Design review of a nanobody against Bgt-4464-2

The binder covers a largely helical surface of Bgt-4464-2, a protein from the wheat powdery mildew fungus Blumeria graminis f. sp. tritici. A helix near the start of the chain and others further along contribute a mix of hydrophobic, polar and charged side chains. All structures and binding outcomes here are computed predictions, not measurements.

Target sequence: MFQLGGMLKHWKDSIPISSRPLDLSSASTFVPELCRASQERIASSYQYYEALLAIHGRWRLCNPLRMTDEDMAHMSTSREICLNVARMVLHTSSEFRIATLLSDWSLTQIPICSLFIIFLETVDLETNGSKEDMLPYLSIAEGFYGRLSVLENEPYKSVLSLTRIIRQILNR

Starting nanobody: EVQLQASGGGLVQAGGSLRLSCAASRSDFRLGLVGWYRQAPGKQRELVASILRIGITYYPDSVKGRFAISRDNAENTVYLQMNSLKPEDTAVYYCNTIIFGLTQFWGQGTQVTVSS

Numbering is sequential along each chain, with no antibody scheme applied. Mutations always refer to the binder.

At the start, the binder's CDR2 lies against target Q3, L4, M7, L8, W11, A51 and I55, and its R53 forms a salt bridge with target E50. CDR1 touches target M1, A54, W105 and S106. CDR3 reaches target L53, R60, L61 and the helix running through Q109 to I117.

The first variant combines L33->K in CDR1, Y58->F in CDR2 and G101->T in CDR3, and its predicted effect on binding is strongly unfavorable. No reliable pose emerges. Originally, L33 packs on target M1 and A54, Y58 on target Q3 and L4, and the G101 backbone hydrogen bonds to target L53 and R60. A charge on a nonpolar patch or a side chain at that close backbone approach could be responsible.

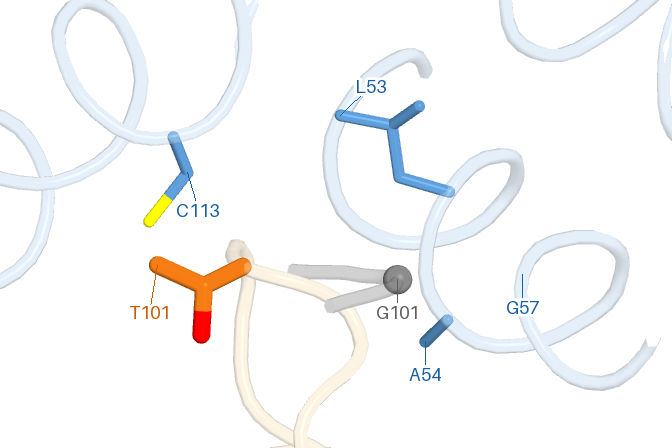
G101->T laid onto the earlier pose near target L53, A54, G57 and C113, with the old side chain gray, the new one orange and target residues blue. In every panel, a dashed line is a polar contact in that particular model; the text goes by what most predictions agree on, which may be fewer bonds.

Next come L52->I in CDR2 and G101->F. The predicted verdict is a severely impaired binder, which cannot be placed with confidence. Isoleucine shifts the branch point of a leucine that packs on target A51 and I55, while phenylalanine adds a ring where glycine lets the backbone approach the target. Crowding is plausible, but the two mutations cannot be separated.

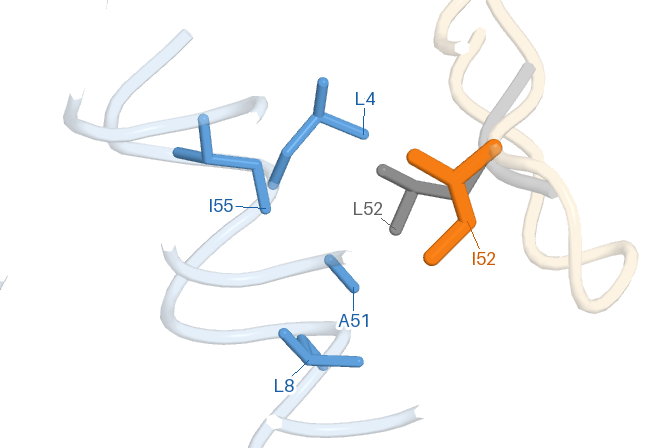
L52->I beside target L4, L8, A51 and I55.

R30->Y, alone in CDR1, is predicted to improve binding. Arginine packs on target W105 and S106, whereas tyrosine lies against E50, S106 and Q109. Binder I98 also gains contact with target L61, although binder R53 loses its salt bridge to E50. A broad ring with a polar tip seems to suit this polar edge. Y30 is carried forward.

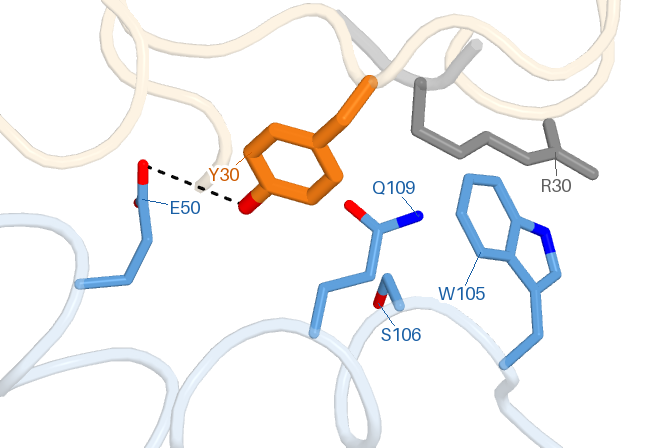
R30->Y among target E50, W105, S106 and Q109.

For binding to the target, Y30->E with Y58->F and L102->V in CDR3 is predicted to be highly detrimental. The pose becomes uncertain. Glutamate replaces the ring with a negative charge near target E50, and valine has less reach than the leucine packing on target C113, F116 and I117. Either could hurt, and the effect of removing the Y58 hydroxyl cannot be read separately.

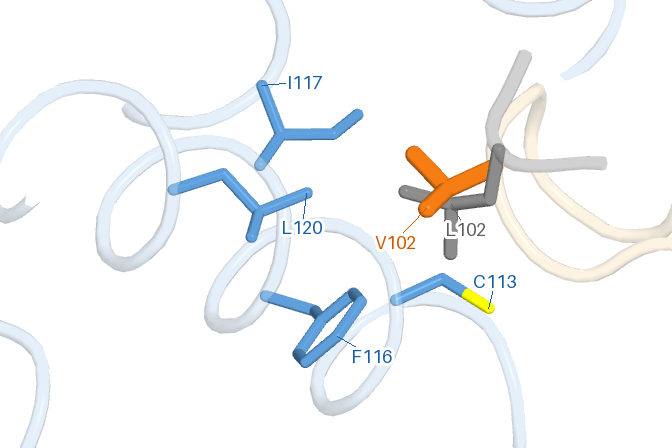
L102->V near target C113, F116, I117 and L120.

The modelled effect of F29->T in CDR1, together with F100->G and Q104->E in CDR3, is favorable. F29 has no steady target contact, and threonine only grazes target W105 and Q109. Glycine gives up the ring's packing on target E50, Q109, I110 and C113, and binder I98 loses target L61. E104 keeps the glutamine's contact with L61 and adds a salt bridge to target R58. That charge pair is an appealing explanation, though no mutation is isolated. All three stay in the best design so far.

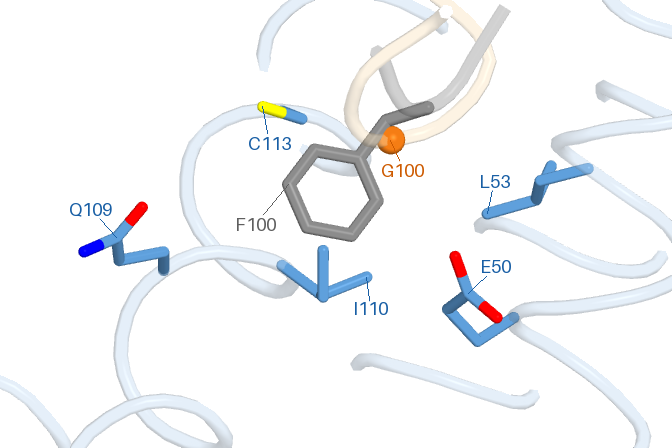
F100->G with target E50, L53, Q109, I110 and C113.

The next variant carries R53->Y in CDR2 with I99->W and G101->S in CDR3, and is predicted to be a much poorer binder. It finds no dependable pose. R53, which by now hydrogen bonds to target S106, loses its charged tip. I99 only brushes target C113, and G101 lightly touches target L53, G57, R60 and I117, but light contact need not mean there is room for larger residues.

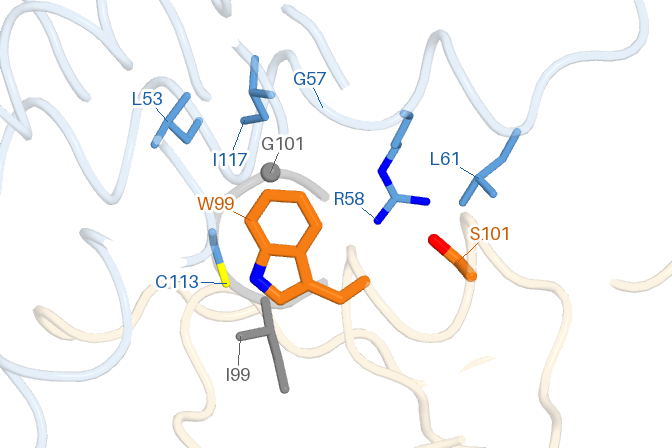
I99->W and G101->S laid onto the earlier pose near target L53, G57, R58, L61, C113 and I117.

L33->D, Y58->L and, in CDR3, N96->V together are expected to impair binding severely. There is no trustworthy pose to inspect. Aspartate puts a charge where leucine packs on target A54, leucine removes the ring from target Q3 and L4, and valine takes away a polar group at the fringe of target R58. Both charged replacements of L33 fare badly, consistent with a nonpolar site, though neither comes alone.

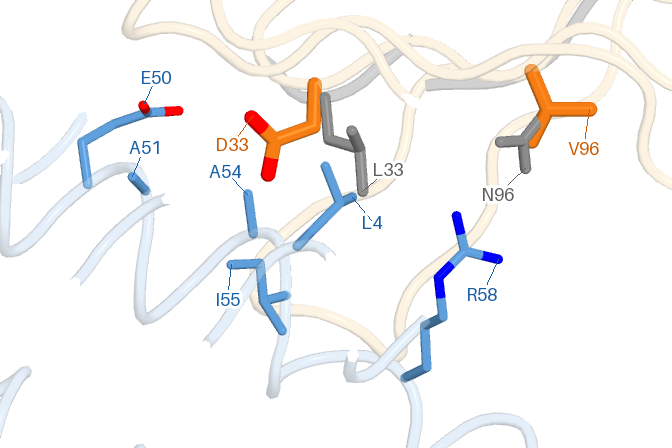
L33->D and N96->V laid onto the earlier pose near target L4, E50, A51, A54, I55 and R58.

For predicted binding, R53->V on its own is very detrimental. The hydrogen bond to target S106 disappears, and valine makes only glancing contact with target E50. The position appears to need arginine's reach and hydrogen bonding, and perhaps its positive charge beside this acidic part of the target.

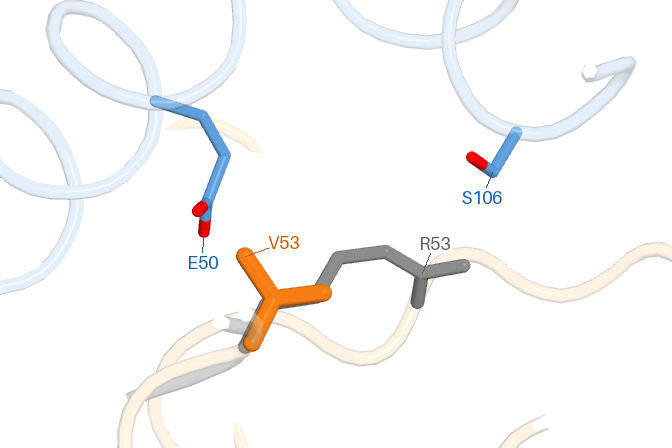
R53->V near target E50 and S106.

L102->D, also made alone, has a strongly unfavorable computed effect. The complex no longer takes a confident pose. Leucine sits on target C113, F116 and I117, and a carboxylate there would probably shed water without finding enough polar partners in return.

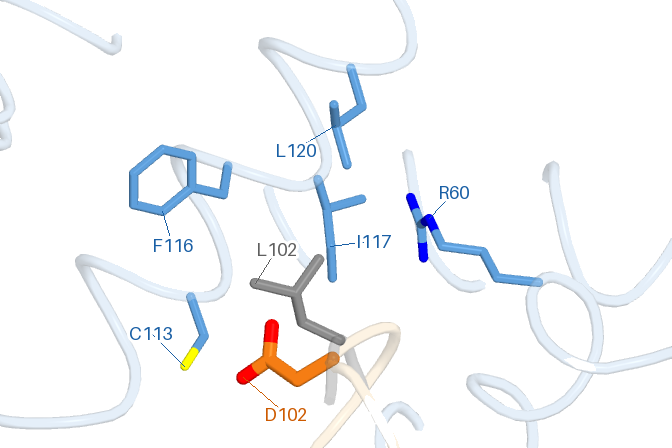
L102->D laid onto the earlier pose near target R60, C113, F116, I117 and L120.

With Y30->Q, R53->D and T57->L in CDR2, the prediction is a badly impaired binder. Its placement is unresolved. At this stage Y30 hydrogen bonds to target E50 and packs on E50, S106, Q109 and I110, a surface glutamine is unlikely to cover as well. Aspartate reverses the charge at position 53, where valine is already costly. T57 merely skims target L4 and M7, and its replacement cannot be judged here.

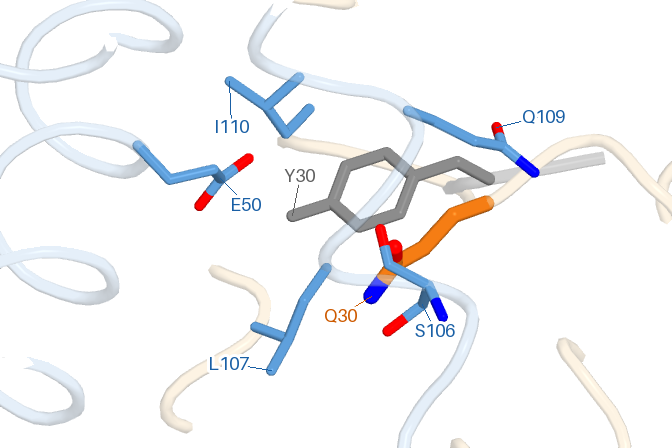
Y30->Q laid onto the earlier pose near target E50, S106, L107, Q109 and I110.

Y58->F with G100->P is predicted to strengthen binding. F58 keeps the tyrosine's packing on target Q3 and L4, and proline settles on target L53, which glycine only grazes. Binder L33 gains target L4, binder I98 gains target G57, and binder N96 hydrogen bonds to target R58. Meanwhile binder Y30 leaves target S106, and binder L102 leaves target C113 and I117. Proline may stiffen CDR3 in a useful shape, but the credit belongs to the pair, and both are kept. F58 is evidently tolerated, so its earlier companions are the likelier causes of those losses.

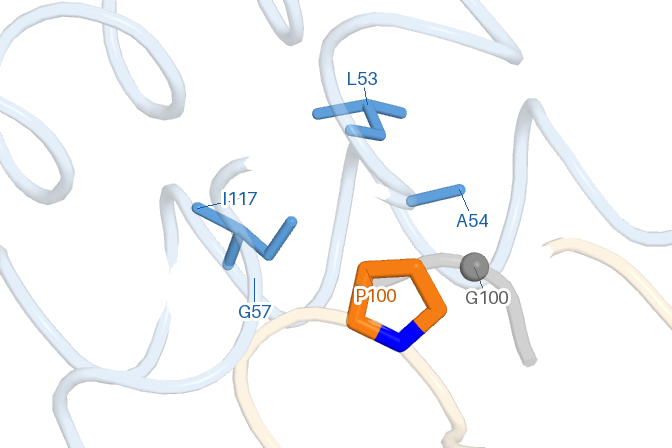
G100->P near target L53, A54, G57 and I117, with the old binder laid onto the new pose.

For binding to the target, P100->F alone is predicted to be detrimental. The ring keeps target L53 and adds E50, Q109, I110 and C113, and binder L102 regains C113. However, CDR1 loses the D28 backbone hydrogen bond to target Q109, the packing of Y30 on target I110 and that of L33 on target L4. In this setting the ring seems to win its contacts at the expense of CDR1. Proline stays.

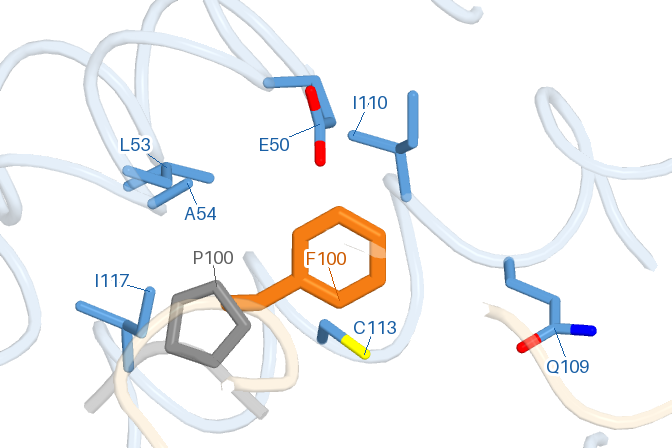
P100->F among target E50, L53, A54, Q109, I110, C113 and I117.

The expected effect of Y30->R with L52->W and I54->F in CDR2 is strongly unfavorable. No convincing pose remains. Arginine likely undoes the earlier gain from tyrosine, while large rings replace L52 on target A51 and I55, and I54 on target W11 and Q47. Overfilling the CDR2 contact may add to the cost.

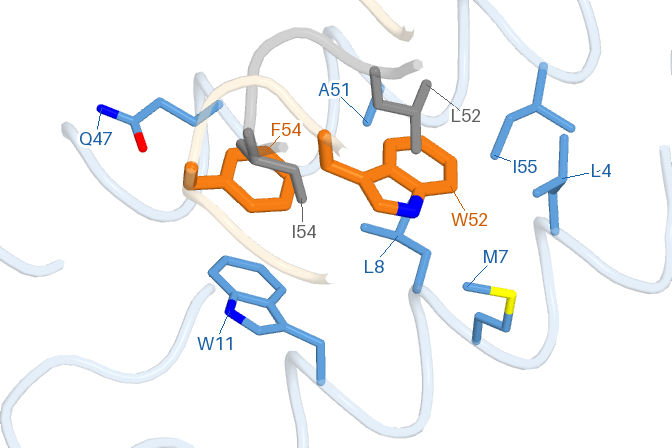
L52->W and I54->F near target L4, M7, L8, W11, Q47, A51 and I55.

L52->F by itself is modelled as a far weaker binder. Phenylalanine keeps target A51 and I55 and reaches L4, but binder L33 loses target L4, binder F58 loses target Q3, and the binder G101 backbone loses its hydrogen bond to target R60. The ring appears to displace its neighbors. Since the isoleucine and tryptophan variants also fare badly, leucine's particular shape may matter as much as its hydrophobicity.

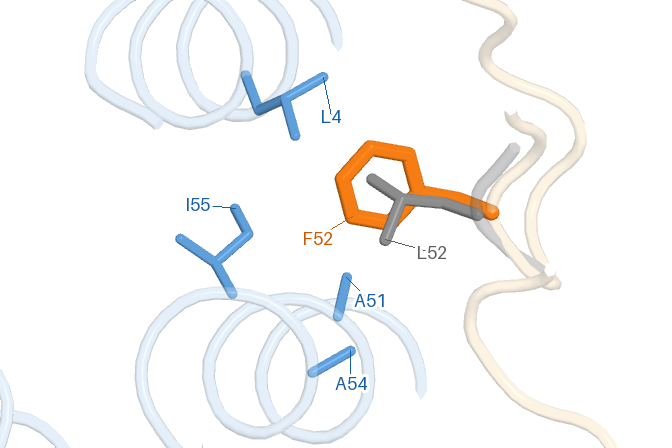
L52->F beside target L4, A51, A54 and I55.

T57->M with I98->S and P100->F in CDR3 is predicted to improve binding. Methionine only brushes target M7, and serine trades isoleucine's packing on target G57 and R58 for light contact with R58 and L61. F100 now packs on target L53, A54, I110, C113 and I117, and the CDR1 contacts it previously cost survive. Binder I99 gains target C113, and binder L102 regains C113 and I117 while leaving F116. The binder G101 backbone loses its hydrogen bonds to target G57 and R60. Because P100->F alone is unfavorable, its companions matter. The smaller residue at 98 may let CDR3 settle around the ring, though a role for M57 cannot be excluded. All three are kept.

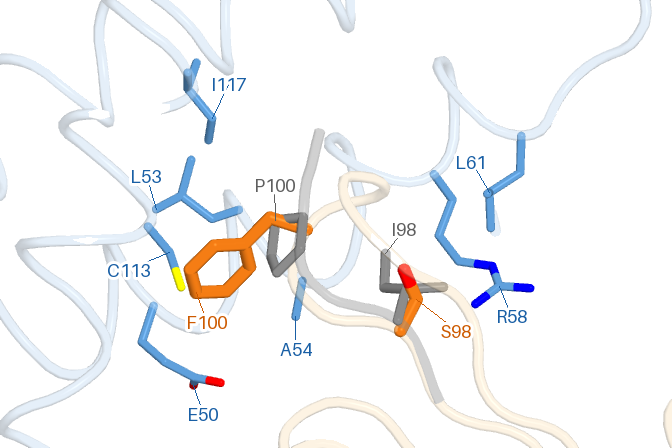
P100->F and I98->S with target E50, L53, A54, R58, L61, C113 and I117.

This last variant is the best overall, with a confidently modelled interface and far better predicted binding than the start. It carries F29->T, R30->Y, T57->M, Y58->F, I98->S and Q104->E, with position 100 back at its original phenylalanine.

Final sequence: EVQLQASGGGLVQAGGSLRLSCAASRSDTYLGLVGWYRQAPGKQRELVASILRIGIMFYPDSVKGRFAISRDNAENTVYLQMNSLKPEDTAVYYCNTSIFGLTEFWGQGTQVTVSS

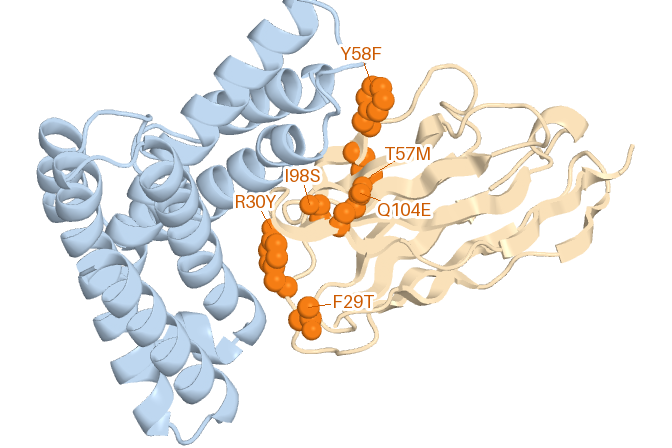
The whole final complex, with the target pale blue, the binder pale orange and side chains that differ from the start as orange spheres.

The predictions favor a closely fitted hydrophobic center. That means binder L52 on target A51 and I55, binder L33 on target L4 and A54, and binder L102 on target C113 and I117. Binder I54 and I56 cover target W11, and an aromatic ring at binder 58 covers target Q3 and L4. Position 100 depends on context: proline is preferred alongside binder T57 and I98, while phenylalanine is favored when it arrives with M57 and S98.

At the edges, the predictions favor binder Y30 against target E50, Q109 and I110, and binder R53, which ends up with a salt bridge to target D104 and a hydrogen bond to target S106. Binder N96 and E104 supply polar and acidic partners for target R58. The clearest things to avoid are a large ring at binder 52, a short nonpolar residue at 53 and an acid at 102. Charges at binder 33 and any side chain at 101 also look risky, though that evidence comes only from combined mutations.